Residue replacements in a nanobody designed against a DUF427 protein

The target was a DUF427 domain-containing protein from Methylobacteriaceae.

Target sequence: MAADGRTLKVVHRASGTVLAEGPTGWGMTRFDGGIYIRRRHLVGGTFSVGIVPGLCVYKGFYLSLDYTPPDGPVERALGWIYVVPNPLLPFIWYRVAVPKDHPALDCIA

Starting nanobody, numbered sequentially rather than by an antibody scheme: QVQLQESGGGLVQAGSSLRLACAATGSISSFNVLGWYRQAPGKQRGMVAIITKGGSTFYADSVKGRFTISRDNAKNTVYLQMNSLKPEDTATYYCHAVRIDSSSYNLDVKTYWGQGTQVTVSS

Predicted complex (target, then binder):
């Protein structure tokens, strides 16, 4: 986990919405293909619990999250949330996560 | 607000069965995840069994085929049926619940833990 202090933005490409913005590190953590976002850094649109649960033997049990931009269609299963986390990975607990490399998203440092 | 109270633990011989119950002071039908966790001395608390709002179940490999999680929404209770108990099942067992309010702008995640019930399996 790197804490370099630079601001990271996650932009929903189709709508232009900044869905998350905050400092790289504890607030916006890059880990294992995802960006784990403290709730206070979620700034545009809404996430809701999707249909599909999953288990990662390393990271724990998660639920999928759907994303709805303020004025566009839902992006199904764009993110996830670990609700039974590995106690050794506190920076993922109950955080909204989105993929670092996804066609719907631009991640701008 | 919501309180979780476990019951049904005890001291049993290897090969015995126990049924744990976790009673909630409020409705359990709204919880996205209900589950049982256990912690033995000197070890991390680990998942034993989970049941989702939609009825999907997940088990730790060490308990598959021996333990069954279920829920009774009318009684606001989640159960863990533990069969063929082994000494390595000895632990404090905790009930766990997660509710996610997706109507809020920044997702409101509430988690609840019970106080635990001791299960001791002697050889």
């Amino acid at each position: 986990m790197a804490a370099d202090g630079r601001t990271l933005k996650v932009v929903h490409r189709a709508s232009g919405t900044v869905l998350a913005e905050g400092p790289t590190g504890w607030g916006m953590t890059r880990f294992d293909g995802g960006i784990y976002i403290r709730r206070r850094h979620l700034v545009g649109g809404t996430f809701s619990v999707g249909i599909v649960p999953g288990l990662c033997v390393y990271k724990g049990f998660y639920l999928s999250l759907d994303y709805t931009p303020p004025d566009g269609p839902v992006e199904r299963a764009l993110g996830w949330i670990y609700v039974v986390p590995n106690p050794l990975l506190p920076f993922i607990w109950y955080r909204v996560a989105v993929p670092k490399d996804h066609p719907a998203l631009d991640c701008i440092a | 607000q919501v309180q979780l109270q476990e019951s049904g633990g005890g001291l049993v011989q290897a090969g015995s069965s126990l049924r744990l119950a976790c009673a909630a002071t409020g409705s359990i039908s709204s919880f996205n995840v209900l589950g049982w966790y256990r912690q033995a001395p000197g070890k991390q608390r680990g998942m034993v069994a989970i049941i989702t709002k939609g009825g999907s179940t997940f088990y730790a490999d060490s308990v598959k085929g021996r333990f069954t999680i279920s829920r009774d929404n009318a009684k606001n209770t989640v159960y863990l049926q533990m069969n063929s108990l082994k000494p390595e099942d000895t632990a404090t067992y905790y009930c766990h619940a997660v509710r996610i309010d997706s109507s809020s702008y920044n997702l409101d995640v509430k988690t609840y833990w019970g106080q635990g019930t001791q299960v001791t399996v002697s050889s």

All structures and binding effects described here were computed, and none was measured.

In step 1, introducing H96I, V98L and T111I into the starting nanobody sharply reduced predicted binding. In the binder's CDR3, Val98 had rested against target Val83 and Thr111 against target Tyr94, while His96 had grazed both. The variant could not be placed reliably on the target, so the loss could not be traced to a particular contact. The starting design remained the parent.

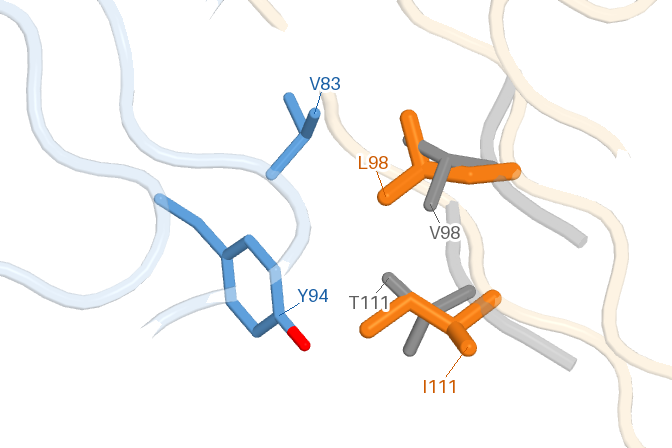
V98L and T111I near target Val83 and Tyr94, with old side chains in gray, new ones in orange and target residues in blue. Throughout, dashed lines are the polar contacts of just the one model drawn; only those that persist from model to model count as bonds in the text.

In step 2, the S104P, Y105G and T111D variant was predicted to bind more strongly and became the parent. Binder Asp111 kept the threonine's packing against target Tyr94 and added a hydrogen bond, plausibly because a carboxylate is a good acceptor for a tyrosine hydroxyl. Binder Pro104 and Gly105 only brushed target Thr46 and Arg39, respectively. They may have reshaped CDR3, but the three contributions were not separated.

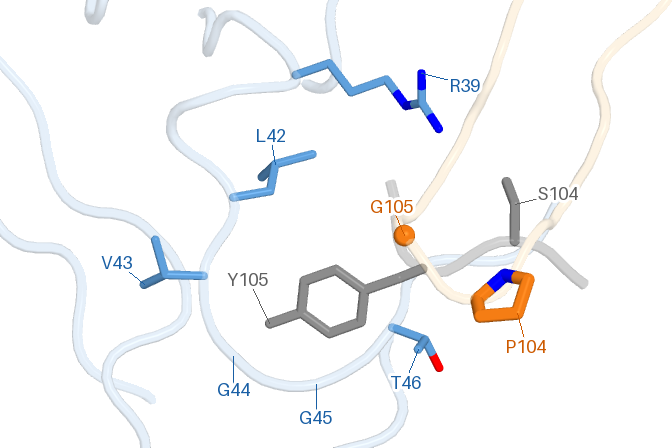
Y105G and S104P beside target Arg39 and the stretch from Leu42 to Thr46.

In step 3, G105E and L107N were expected to weaken binding severely and were discarded. Binder Leu107 had sat among target Phe47, Leu65 and Val96, with its backbone hydrogen-bonded to target Arg39. A polar asparagine would suit that hydrophobic patch poorly, although no dependable model of the complex emerged and the glutamate may also have contributed.

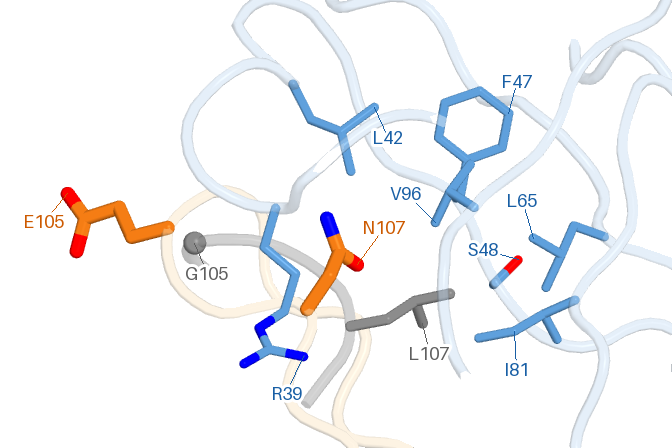
L107N and G105E with target Arg39, Phe47, Leu65 and Val96.

When N106G and K110Y entered the parent in step 4, predicted binding improved, and both were retained. Binder position 106 exchanged light contact with target Arg39 and Leu42 for light contact with Leu42 and Phe47. Position 110 had no lasting contact before or after. These contacts did not explain the gain, though glycine may have let the loop fit the target more easily.

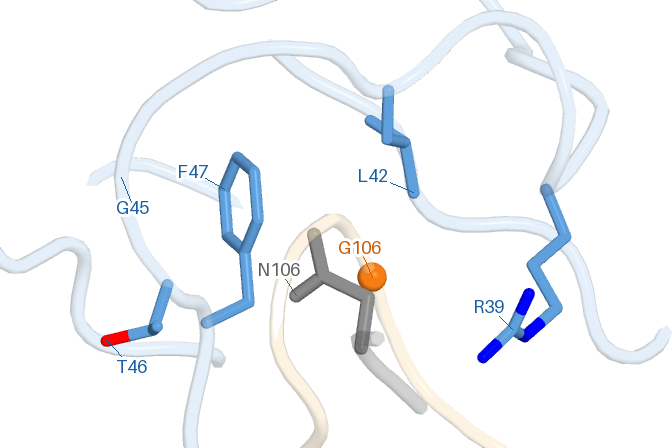
N106G near target Arg39, Leu42 and Phe47.

The step 5 variant, carrying V33F, P104H and G105W, was computed to bind far more weakly and was dropped. Val33, in the binder's CDR1, had packed against target Leu63 and Val83, while Pro104 and Gly105 had skimmed the surface around target Arg39. All three replacements added bulk, so crowding was a possible cause, but the variant's position on the target was too uncertain to confirm it.

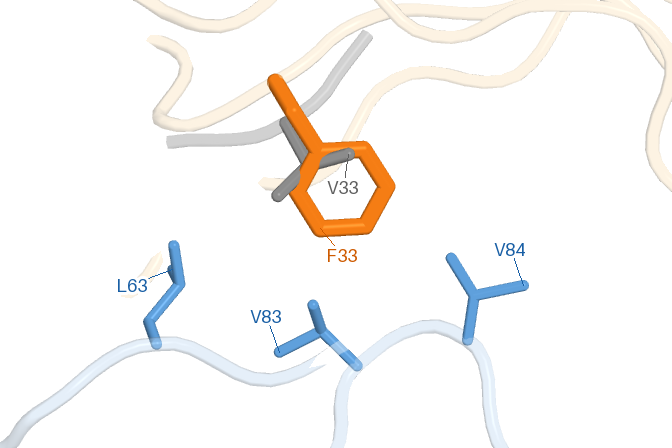
V33F beside target Leu63, Val83 and Val84.

In step 6, F58P, S102N and L107S were predicted to impair binding greatly and were not kept. In the parent, CDR2 residue Phe58 lay against target Pro53 and Phe61, and binder Ser102 hydrogen-bonded to the backbone of target Phe47. The variant gave no trustworthy complex. Loss of the hydrophobic Leu107 was again a likely factor, and proline may also have distorted the binder's backbone at position 58.

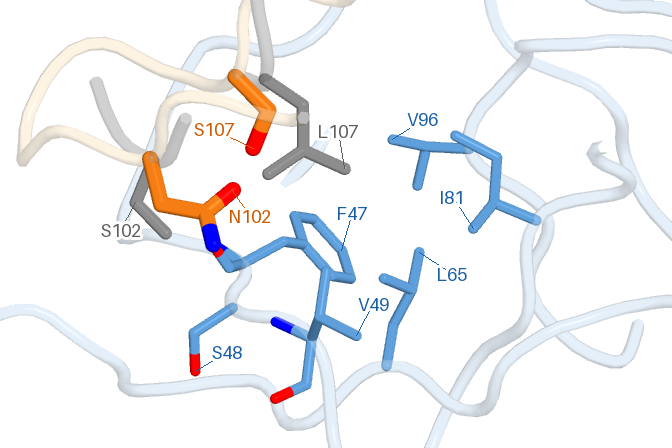
L107S and S102N, overlaid on the parent's pose, near target Phe47, Ser48, Leu65 and Val96.

With V33Y and S56A introduced in step 7, modelled binding fell steeply, and the parent was unchanged. Binder Tyr33 met target Phe61 and Val84 in place of Leu63 and Val83, while position 56 stayed in faint contact with target Pro53. Binder Asn32 gained packing against target Val49, but Leu107 lost its backbone bond to target Arg39. Together with step 5, this suggested that an aromatic ring at position 33 disturbed the nanobody's seating.

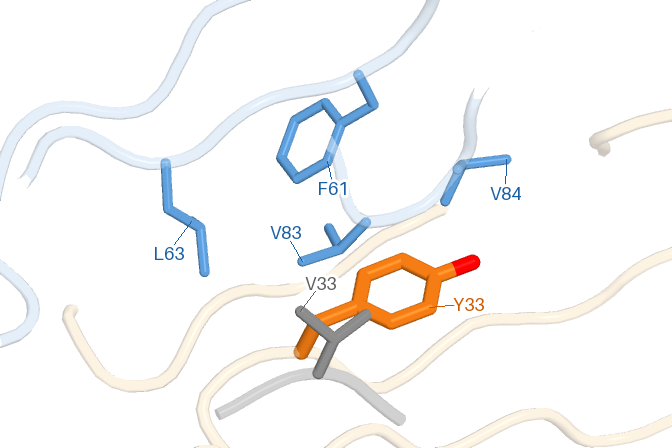
V33Y among target Phe61, Leu63, Val83 and Val84.

In step 8, the S103R, G105F and D111T variant was predicted to bind more weakly and was set aside. Binder Phe105 reached target Val43 and Gly44, and binder Val98 gained contact with target Val83. However, the hydrogen bonds from binder Ser103 to target Arg39 and from binder Asp111 to target Tyr94 both disappeared.

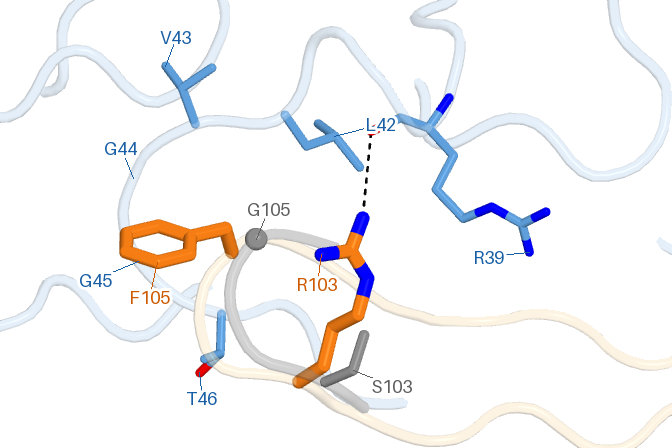
G105F and S103R with target Arg39, Val43 and Gly44.

In step 9, S103R and D111T were expected to leave binding about as it was, and the parent stood. The same two hydrogen bonds were lost, as were the links from target Arg39 to the binder's Leu107 backbone and Asp108 side chain. New packing of binder Val109 against that arginine did not obviously account for such tolerance. The comparison implicated G105F in the step 8 decline, despite the contacts phenylalanine had added.

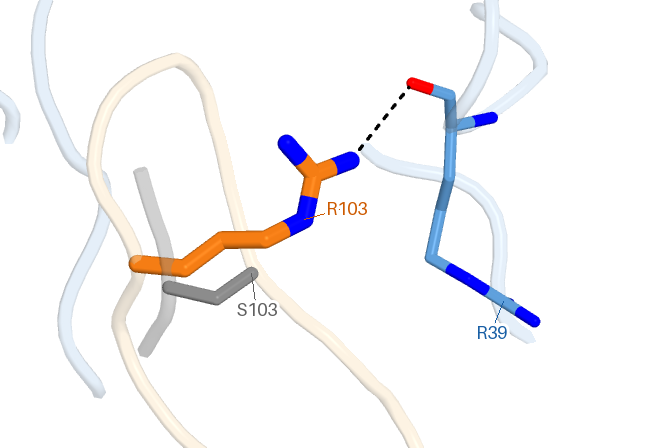
S103R beside target Arg39.

When G105R and D108G were introduced in step 10, predicted binding declined sharply, and neither was kept. The salt bridge between binder Asp108 and target Arg39 vanished, along with that arginine's hydrogen bonds to binder Ser103 and Leu107. Removing a negative charge while adding a positive one near Arg39 probably disfavored this part of the interface, although the two effects were not isolated.

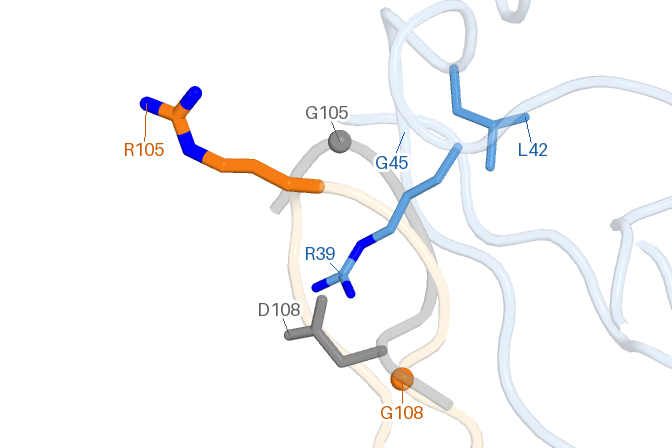
G105R and D108G near target Arg39, Leu42 and Gly45.

The S103P variant of step 11 was computed to bind more strongly and became the parent. Proline gave up the serine's hydrogen bond to target Arg39, and binder Ile100 lost contact with target Ile81, while binder Ser102 gained packing against target Ser48. Because Pro103 itself touched the target only lightly, the benefit may have come from restricting CDR3 to a favorable backbone shape.

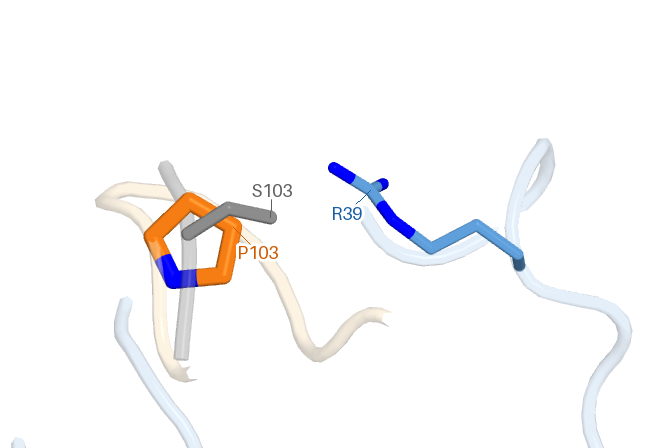
S103P beside target Arg39.

In step 12, D111T alone was predicted to weaken binding, so aspartate stayed. Binder Thr111 still lay against target Tyr94 but made no hydrogen bond, and binder Val98 lost its contact with that ring. Binder Ile50 gained packing against target Val84. The result suggested that the hydrogen bond was useful in this parent, though the neutral outcome of step 9 indicated that its value depended on the surrounding sequence.

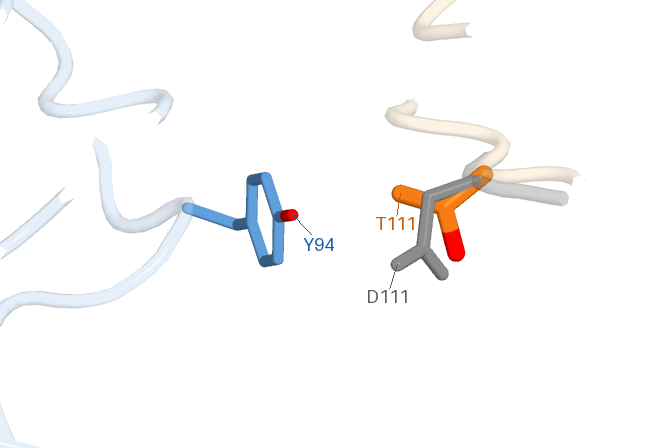
D111T beside target Tyr94.

When F31I and F58D were introduced in step 13, predicted binding held roughly steady, and the parent was retained. Position 31, in the binder's CDR1, made no persistent contact with either side chain. Binder Asp58 kept contact with target Phe61 but lost Pro53, and binder Ile50 again met target Val84. An aromatic ring at position 58 thus appeared dispensable.

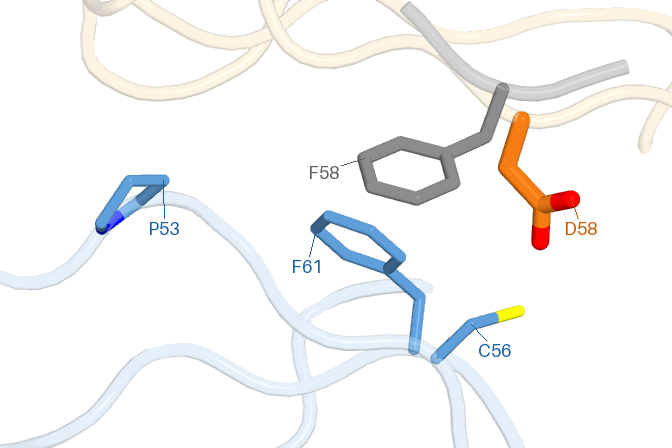
F58D with target Pro53, Cys56 and Phe61.

In step 14, the F31I and S56K variant was predicted to bind much like the parent and was not adopted. Lys56, in the binder's CDR2, packed against target Pro53, which the shorter serine had scarcely reached, while Ile31 again made no steady contact. The extra packing brought no evident benefit.

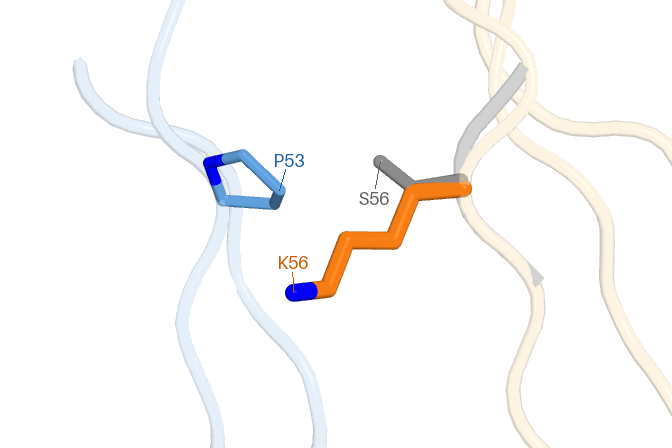
S56K beside target Pro53.

In step 15, F58D and D101L were expected to leave binding essentially unchanged and were not carried forward. Binder Asp58 lay against target Cys56 and Phe61. Binder position 101 had no stable contact as aspartate or leucine, so the added hydrophobic side chain apparently found no partner on the target.

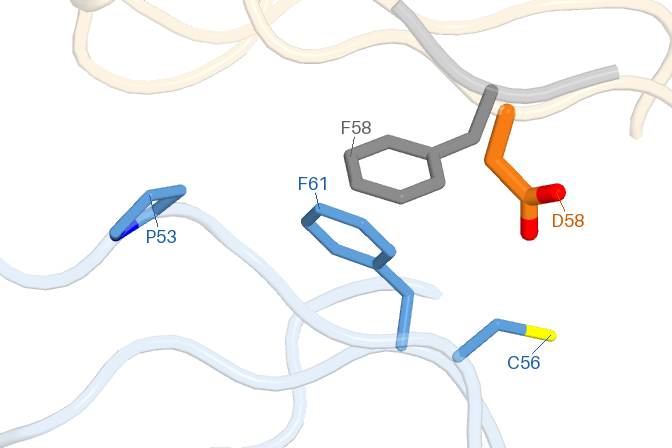
F58D near target Pro53, Cys56 and Phe61.

Introducing F58Y and G106T in step 16 lowered predicted binding, and both were rejected. Binder Tyr58 kept target Phe61 and traded Pro53 for Leu55. In this parent, Gly106 formed backbone-to-backbone hydrogen bonds with target Gly45 and Phe47, whereas Thr106 made only glancing contacts. A branched side chain probably hindered the close approach that glycine allowed, although an effect of Tyr58 was not excluded.

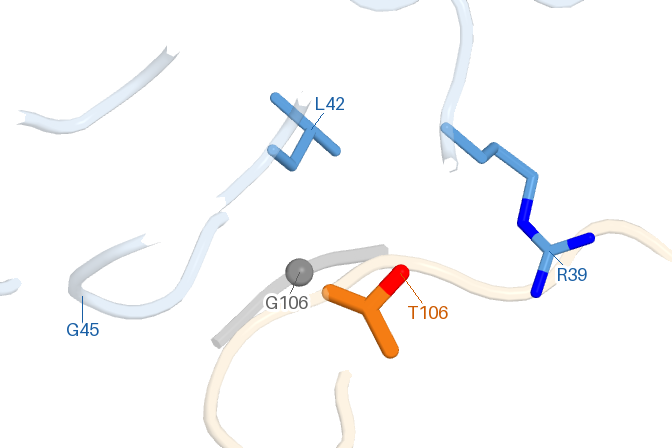
G106T near target Arg39, Leu42 and Gly45.

The I100V and V109P variant of step 17 was computed to bind much more weakly and was discarded. Binder Ile100 had packed against target Val49, and binder Val109 against target Tyr94. Valine has a shorter reach than isoleucine, and proline constrains the backbone and removes its amide hydrogen. Either could have mattered, but no reliable bound arrangement was obtained.

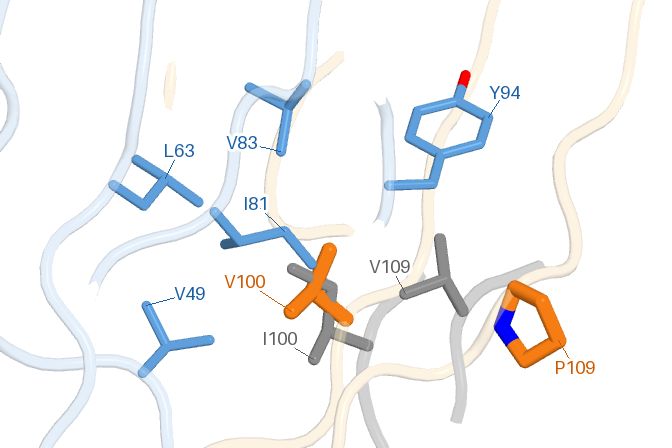
I100V and V109P, overlaid on the parent's pose, with target Val49 and Tyr94.

In step 18, I100S, G106Y and L107Q were predicted to weaken binding drastically, and the parent stood. The replacements put polar groups where the binder had covered target Val49, Phe47, Leu65 and Val96, and a large ring where Gly106 had approached the target backbone. Each was a plausible liability, but the complex could not be modelled with confidence.

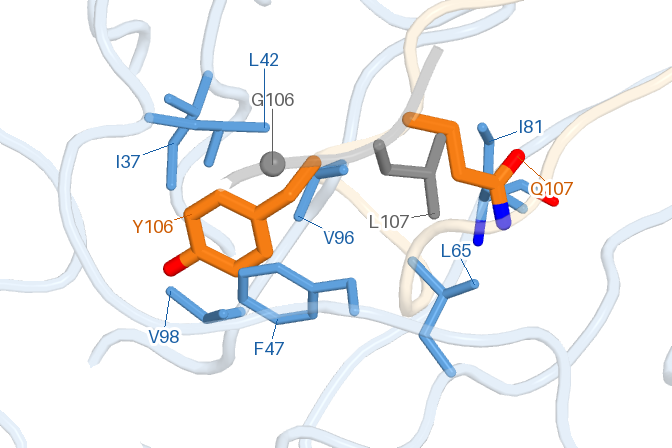
L107Q and G106Y, overlaid on the parent's pose, near target Leu42, Phe47, Leu65 and Val96.

When F31I, S56K and F58D were combined in step 19, predicted binding improved, and all three were kept. Binder Lys56 now lay against target Phe61, Asp58 against target Cys56 and Phe61, and Ile50 against target Val84, while Ile31 still lacked a steady contact. Neither CDR2 replacement had helped when paired only with F31I, which suggested cooperation. The opposite charges may have positioned each other around the target's Phe61 ring.

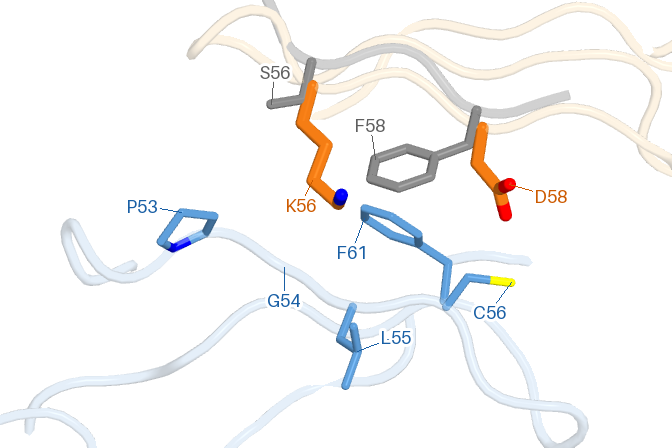
F58D and S56K with target Pro53, Cys56 and Phe61.

The step 19 design was the best overall, with far better predicted binding than the start and a confidently modelled interface. It carried F31I, S56K, F58D, S103P, S104P, Y105G, N106G, K110Y and T111D.

Final sequence: QVQLQESGGGLVQAGSSLRLACAATGSISSINVLGWYRQAPGKQRGMVAIITKGGKTDYADSVKGRFTISRDNAKNTVYLQMNSLKPEDTATYYCHAVRIDSPPGGLDVYDYWGQGTQVTVSS

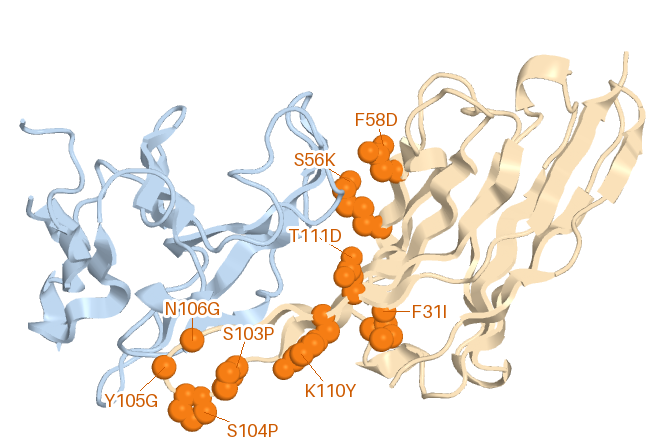
The whole final complex, with the target in pale blue, the binder in pale orange and side chains that differ from the start as orange spheres.

Overall, the predictions favored a binder whose CDR3 combined hydrophobic anchors with close backbone pairing. Binder Leu107 covered target Phe47, Leu65 and Val96, Ile100 met target Val49, and Val98 and Val109 met target Tyr94. Prolines at binder positions 103 and 104, followed by glycines at 105 and 106, suited hydrogen bonding along target Gly45 to Phe47. Aspartates at binder positions 108 and 111 paired with target Arg39 and Tyr94, respectively. Outside CDR3, the favored binder kept a compact Val33 against target Val83, covered target Val84 with Tyr37, Met47 and Ile50, and placed Lys56 and Asp58 together at target Phe61.

The predictions disfavored variants with polar residues at binder position 107, aromatic rings at 33, larger residues replacing the glycines at 105 and 106, or loss of the charge at 108. Smaller side chains at 100 and proline at 109 also accompanied large predicted losses. Most of these replacements were tested in combination, so they marked likely risks rather than individually established effects.